Engineer: The target is the ribonuclease VapC, from the Terrabacteria group. Its site mixes charged loops with aromatic and aliphatic side chains, so a binder must cover greasy patches without stranding polar groups. What can an 89-residue minibinder offer it?

The target sequence: MKLVDANVLLYAVDRGAEHHRVAKAWLDAAIAGPETVLMPWVSLLAFVRLVTHPSVYEHPLQVGQALDVVDGWLAAAAVVAPEPDARHAARLRELLDATGRGGNLVNDAHLAALALAHRASVVTFHSDFGRFPGVTWERPD

The starting binder: GIREKLEKVRKQGRPDPKDVIAFIYEAMGELRSDEEALKEAIKYLREYVDFRERKYGEKMPALKFALEEEDVDAIEVLLNSRLGRLRSQ

Computed backbone of the complex, before any changes:
């Protein structure tokens, strides 16, 4: 299983992004492929927030357009939006204790905890999920 | 580590925009895990954006706003977009 970080979704939609072609090619192949693609709501909400933001994008999407993109992803047979299970808070504690930090790492730890629960690899352009014990991750190539 | 690398970049005289933006973007994972280094990187980028505006009239209002808000997710996205534009020139 693959668990998708928000930056993959954002770059796949933004033709101006440095990683656009790689992100789009990876995402299109993953959605059309046989492996389950986990799109957590923390990633989907970050996508909607940023892609509609006029201070972030020169030509932001309207909210309806952003949600149409999300609908399209969630309609794909390979795509599932995972939910935390009863052990999620315990996993978060273990991961954040191992780093000794909260703040900006909390969303990354949330993705890592979801990935552990599903035995998934985190797919991200973020440079290092290896700080989280037992978590596998990969960068789209 | 990352704090030493950031200090070396800050001591450079007139760094190429591509080098500054690429360094911070690629280091973002390490910076997110070191709050003190992250604050220093944001401070450096704010100073750099202000310098580019004063010296060359280069306006980066979206990045400037994200830096003032310390919106790390927005900063990362904007740095990537900026690199794409700089490398396409």
């Amino acid at each position: 299983m693959k668990l998708v970080d928000a930056n993959v979704l954002l770059y796949a939609v933004d033709r101006g992004a440095e990683h656009h072609r790689v992100a789009k090619a990876w995402l299109d192949a993953a959605i059309a492929g046989p492996e389950t693609v986990l799109m957590p709501w923390v990633s989907l909400l970050a996508f909607v927030r940023l892609v509609t933001h006029p201070s972030v994008y020169e030509h932001p999407l309207q909210v309806g357009q952003a949600l149409d993109v999300v609908d399209g992803w969630l309609a794909a047979a390979a795509v599932v939006a995972p939910e935390p299970d009863a052990r999620h808070a315990a996993r978060l504690r273990e991961l954040l204790d191992a780093t000794g930090r909260g703040g900006n790492l909390v969303n990354d730890a949330h993705l890592a905890a979801l990935a552990l629960a599903h035995r998934a690899s985190v797919v991200t352009f973020h440079s290092d999920f290896g700080r989280f014990p037992g978590v596998t991750w990969e960068r789209p190539d | 580590g990352i704090r030493e690398k950031l200090e070396k970049v800050r001591k450079q005289g007139r760094p190429d925009p591509k080098d500054v933006i690429a360094f911070i973007y690629e280091a973002m994972g390490e910076l997110r895990s070191d709050e003190e280094a992250l604050k220093e990187a944001i401070k450096y980028l704010r100073e750099y954006v202000d310098f580019r505006e004063r010296k060359y009239g280069e306006k980066m209002p979206a990045l400037k706003f994200a830096l003032e808000e310390e919106d790390v997710d927005a900063i990362e996205v904007l740095l990537n977009s900026r690199l794409g534009r700089l490398r396409s020139q």

Analyst: Every structure and binding effect here is computed, not measured. The start, our first incumbent, has no reliable pose on the target.

Engineer: With binder Met28 to Lys, in helix 2, does the hold change?

Analyst: Yes, it is predicted to weaken. A hydrophobic side chain becomes charged, but neither version docks convincingly, so contacts cannot explain the loss.

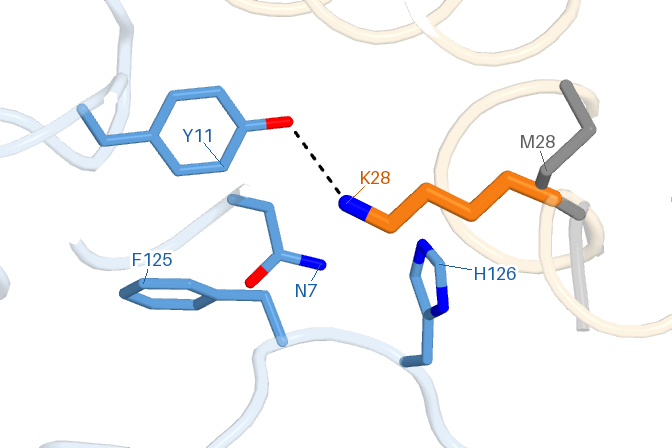
Met28 to Lys near target Tyr11, Phe125 and His126, with the old side chain gray, the new one orange and target residues blue. Each close-up shows one of several predicted models, with close polar atoms joined by dashes; the description keeps to bonds found in a majority of the models.

Engineer: Should binder Tyr25 to Asp, in the same helix, bind worse than the incumbent?

Analyst: No, about the same is predicted. Trading a ring for a carboxylate leaves the placement unresolved.

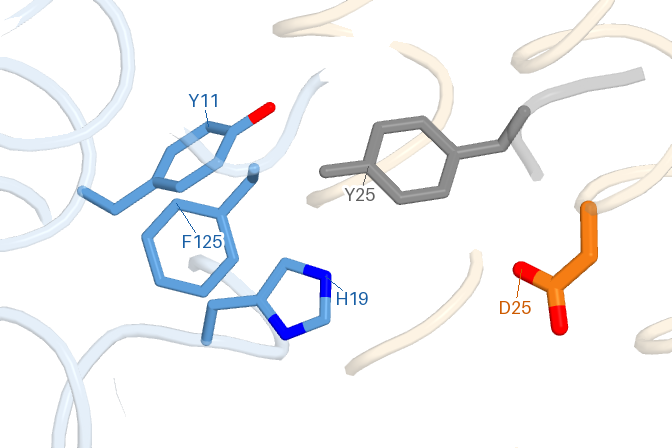
Tyr25 to Asp, with target Tyr11, His19 and Phe125.

Engineer: Does binder Leu83 to Tyr, in helix 5, reduce the hold?

Analyst: Yes, the predicted hold is reduced. Tyrosine is bulkier and more polar, but without a trustworthy pose the cause is unclear.

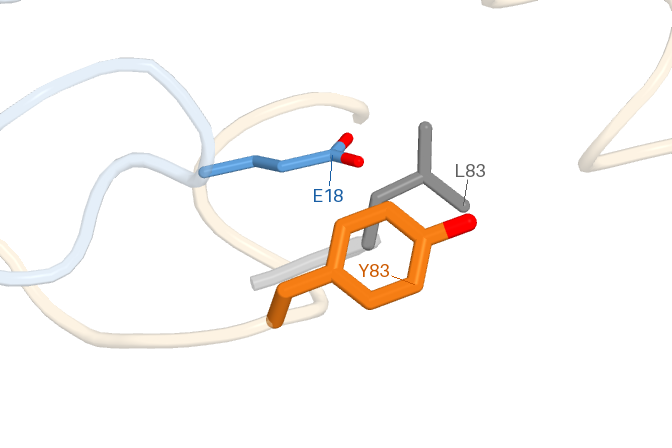
Leu83 to Tyr, with target Glu18.

Engineer: Does binder Leu78 to Glu, also in helix 5, make a difference?

Analyst: Not really, in the prediction. Greasy or acidic at this position, the binder finds no definite seat.

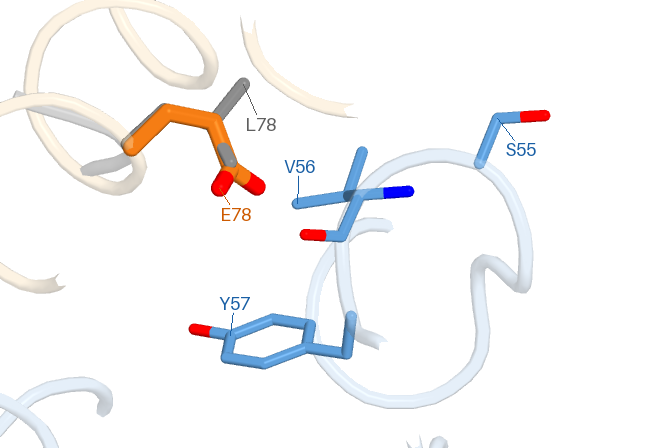
Leu78 to Glu, with target Ser55, Val56 and Tyr57.

Engineer: Should binder Glu36 to Ile in helix 3, with Ser81 to Pro in helix 5, bind worse?

Analyst: Yes, the pair is predicted to be worse. Proline can disrupt a helix, but the pose stays uncertain and neither edit can be singled out. The start remains the incumbent.

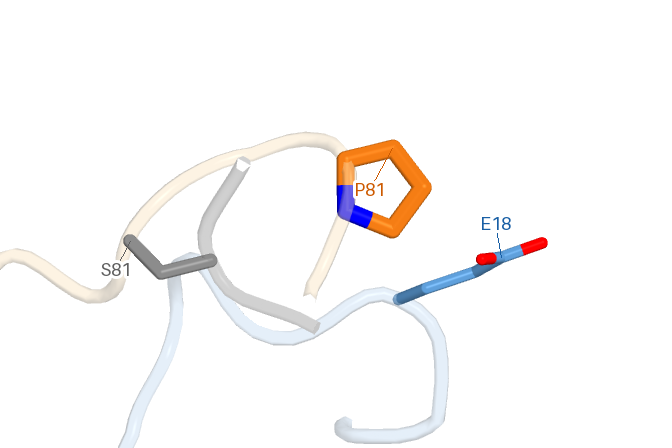
Ser81 to Pro, with target Glu18 and the old binder laid onto the new pose.

Engineer: Do binder Gly29 to Leu in helix 2 and Asn80 to Ser in helix 5 reduce the hold?

Analyst: No, the predicted hold becomes far firmer, and both edits enter the incumbent. A defined pose appears. Leu29 makes a backbone-to-backbone hydrogen bond with target Ser127. Ser80 rests against target Tyr11 and Ala17 and hydrogen bonds to the backbone of Glu18, both through its own backbone and through its side chain. Leucine may steady its helix better than glycine, and a small serine may let the backbones approach, but the credit belongs to the pair.

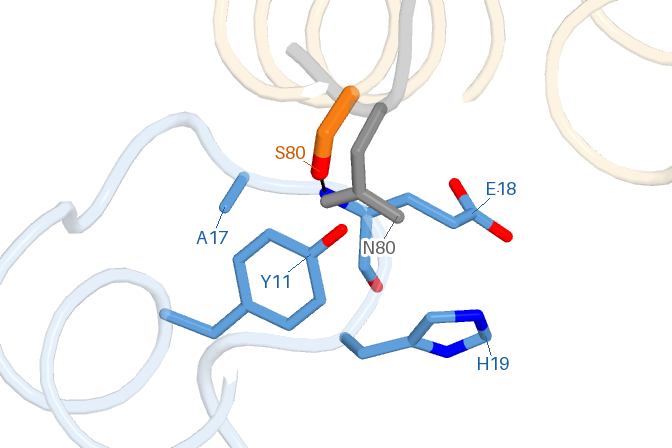
Asn80 to Ser, with target Tyr11, Ala17, Glu18 and His19.

Engineer: Does binder Ser81 to Arg change the hold?

Analyst: Yes, it is predicted to hold better, and the edit is kept. Serine hydrogen bonds to target Asp14, whereas arginine forms a salt bridge with it and lies against both Asp14 and Tyr57. Charge and reach apparently outweigh the packing that binder Tyr25 loses on target Tyr11.

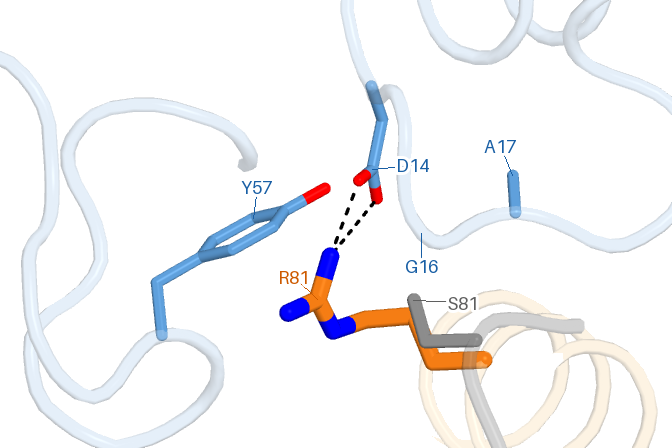
Ser81 to Arg, with target Asp14, Gly16, Ala17 and Tyr57.

Engineer: Should binder Gly84 to His, a turn further along helix 5, bind worse?

Analyst: No, it should bind better by the prediction, and it joins the incumbent. Glycine only grazes target Gly16 and Glu18. Histidine settles against both and Ala17, while binder Arg81 also gains contact with Gly16. The ring probably fills space that glycine leaves empty beside this loop.

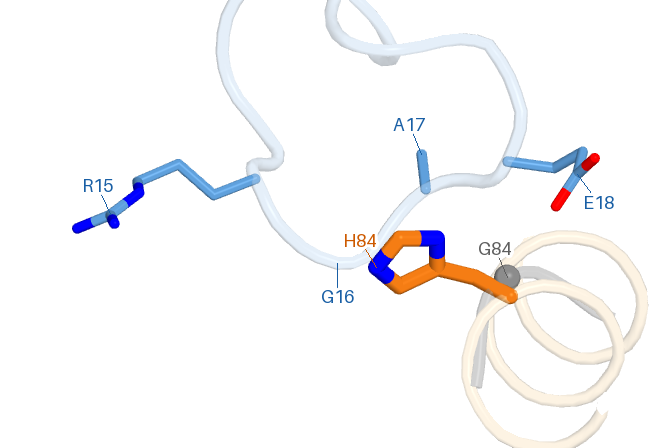
Gly84 to His, with target Arg15, Gly16, Ala17 and Glu18.

Engineer: Does binder Glu35 to Pro, in helix 3, reduce the hold?

Analyst: No, the predicted hold is essentially unaffected. Proline packs against target Arg101, which glutamate only brushes, but binder His84 loses contact with target Glu18. The changes may cancel or both be minor. The incumbent stays.

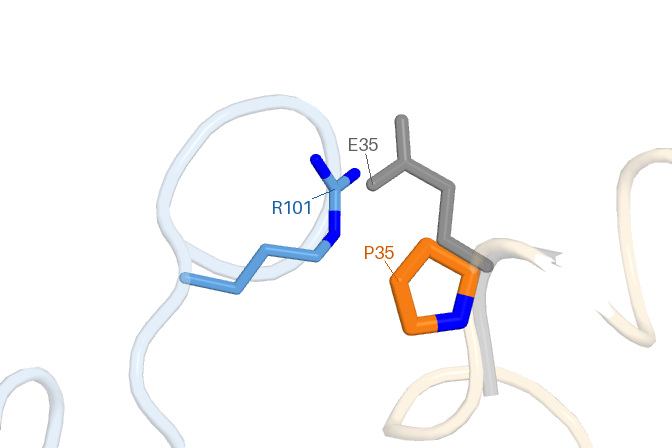
Glu35 to Pro, with target Arg101.

Engineer: With binder Met28 to Phe and, in helix 4, Phe65 to Glu, does it hold differently?

Analyst: Not really; the modelled hold is similar, so neither is kept. Position 28 makes no lasting target contact either way. Position 65 trades packing against target Ser55 for a hydrogen bond to it, and binder Leu29 gains contact with target Phe125. Ser55 seems to accept either kind of neighbor, though paired edits can mask each other.

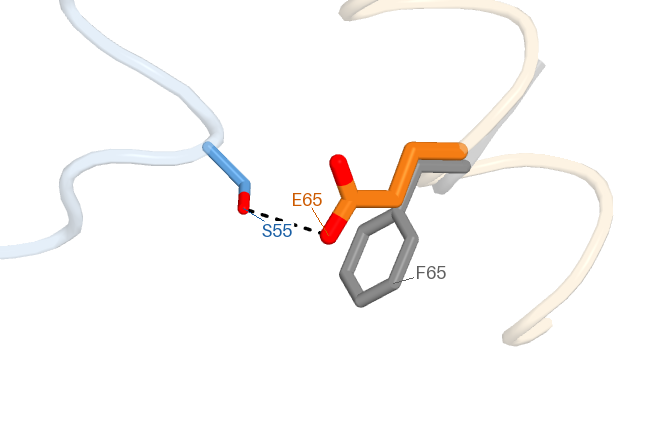
Phe65 to Glu, with target Ser55.

Engineer: Should binder Leu29 to Met with Ser80 to Arg bind worse?

Analyst: Yes, far worse in the prediction, and both are dropped. The defined pose dissolves, taking with it the bonds to target Ser127 and Glu18 and the packing on Tyr11. Arginine may be too large where the backbones meet, but methionine could share the blame.

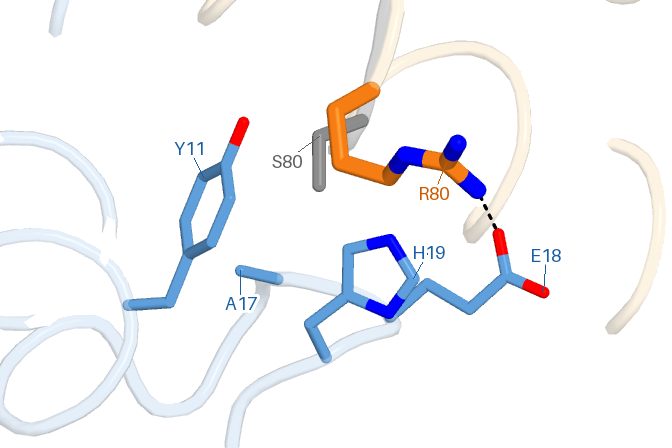
Ser80 to Arg, with target Tyr11, Ala17, Glu18 and His19.

Engineer: Does binder Glu26 to Lys, in helix 2, reduce the hold?

Analyst: No, the computed hold is about level, and the incumbent stands. Neither residue consistently touches the target, which may be why reversing the charge matters little. Binder His84 again slips off target Glu18, suggesting that this contact is dispensable.

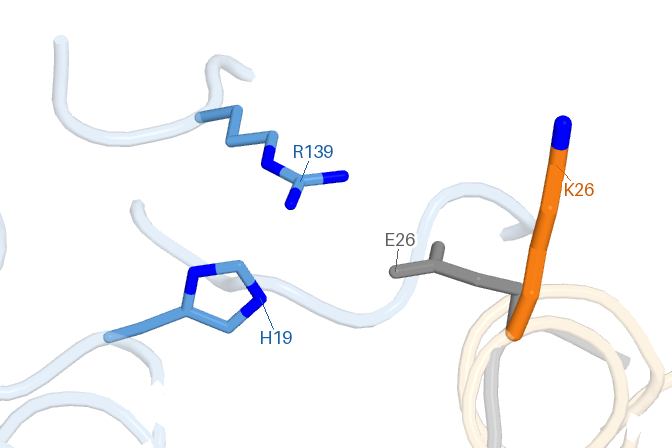
Glu26 to Lys, with target His19 and Arg139.

Engineer: Does binder Arg81 to His alter the hold?

Analyst: Yes, it is predicted to lose hold, so arginine stays. Histidine still lies against target Asp14, Gly16 and Tyr57, but the salt bridge to Asp14 becomes a hydrogen bond. Binder Ser80 also loses its Tyr11 packing and its backbone-to-backbone bond with Glu18, and His84 leaves Glu18. Since serine and histidine both trail arginine, a long, positive side chain seems to suit this spot.

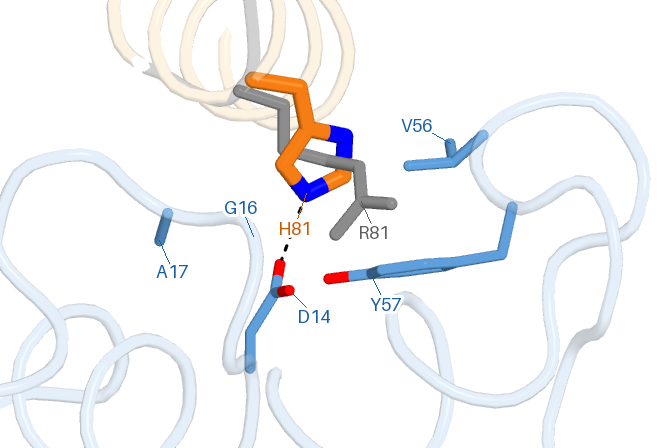
Arg81 to His, with target Asp14, Gly16, Ala17, Val56 and Tyr57.

Engineer: Should binder Ser80 to Thr bind worse?

Analyst: No, about the same is expected. Threonine preserves both hydrogen bonds to target Glu18 and the packing on Tyr11, and adds contact with Ala17. There seems to be room for a methyl beside the hydroxyl, but with no clear gain, serine stays.

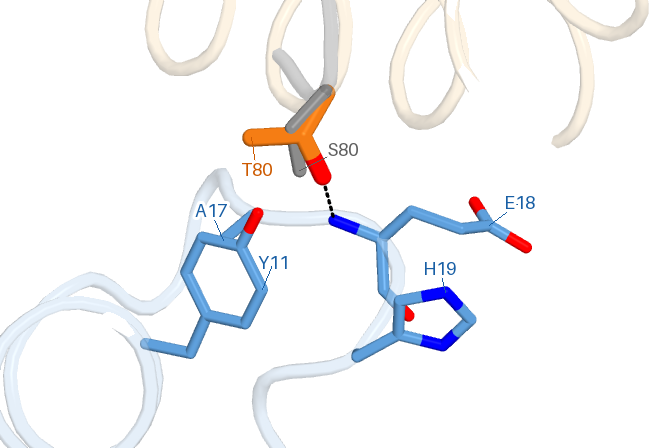
Ser80 to Thr, with target Tyr11, Ala17, Glu18 and His19.

Engineer: Does binder Glu26 to Leu reduce the hold?

Analyst: No, the predicted hold barely moves, and the edit is not kept. Like glutamate and lysine, leucine finds no regular partner on the target, so the position appears tolerant.

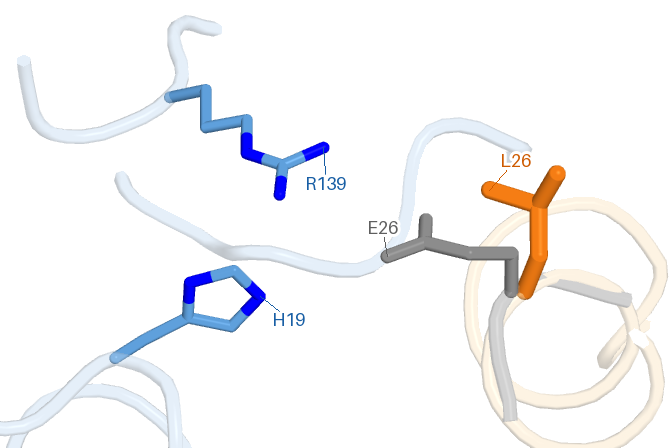
Glu26 to Leu, with target His19 and Arg139.

Engineer: With binder Asp71 to Thr, in a loop, does it hold differently?

Analyst: Yes, the predicted hold weakens, so aspartate stays. It forms a salt bridge with target Arg49, while neutral threonine keeps no stable target contact. The lost charge pair is the likely cause.

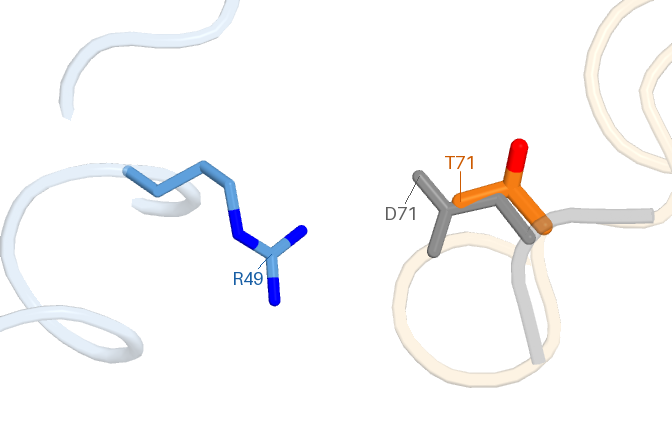
Asp71 to Thr, with target Arg49.

Engineer: Which design is best overall?

Analyst: The incumbent carrying Gly29 to Leu, Asn80 to Ser, Ser81 to Arg and Gly84 to His. It is predicted to bind far better than the start, with a confidently modelled interface.

Its sequence: GIREKLEKVRKQGRPDPKDVIAFIYEAMLELRSDEEALKEAIKYLREYVDFRERKYGEKMPALKFALEEEDVDAIEVLLSRRLHRLRSQ

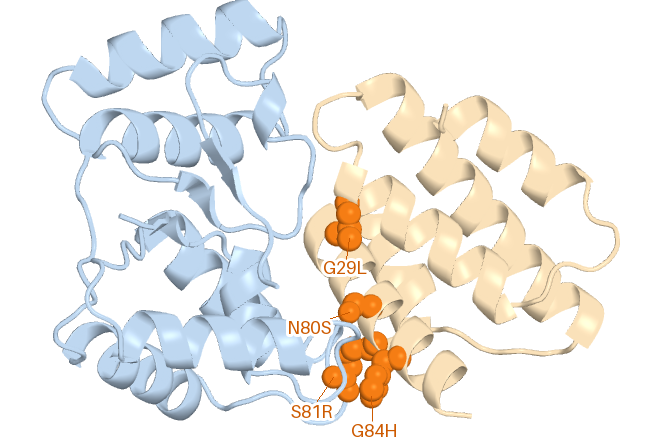
The final complex, with the target pale blue, the binder pale orange and side chains that differ from the start as orange spheres.

Engineer: What does this target want from a binder?

Analyst: The predictions favor a helix laid along the target loop from Asp14 to Glu18. That calls for a small hydroxyl residue at binder position 80, arginine at 81 to pair with Asp14, and histidine rather than glycine at 84. They also favor aspartate at 71 facing target Arg49, and Leu29, tested only in paired edits, with its backbone against target Ser127.

Other modelled contacts are untested in this pose. Binder Val77 and Leu78 cover target Val56, with Val77 also meeting Leu10 and Tyr57. Binder Tyr25 and Glu76 hydrogen bond to target Tyr11, Arg32 and Ser33 engage His126 and Asp128, and Arg87 pairs with Glu18.

The predictions argue against giving up the charges at binder positions 71 and 81, and against combining a bulky arginine at 80 with methionine at 29. The edits tried at 26 and 35 offer no expected gain.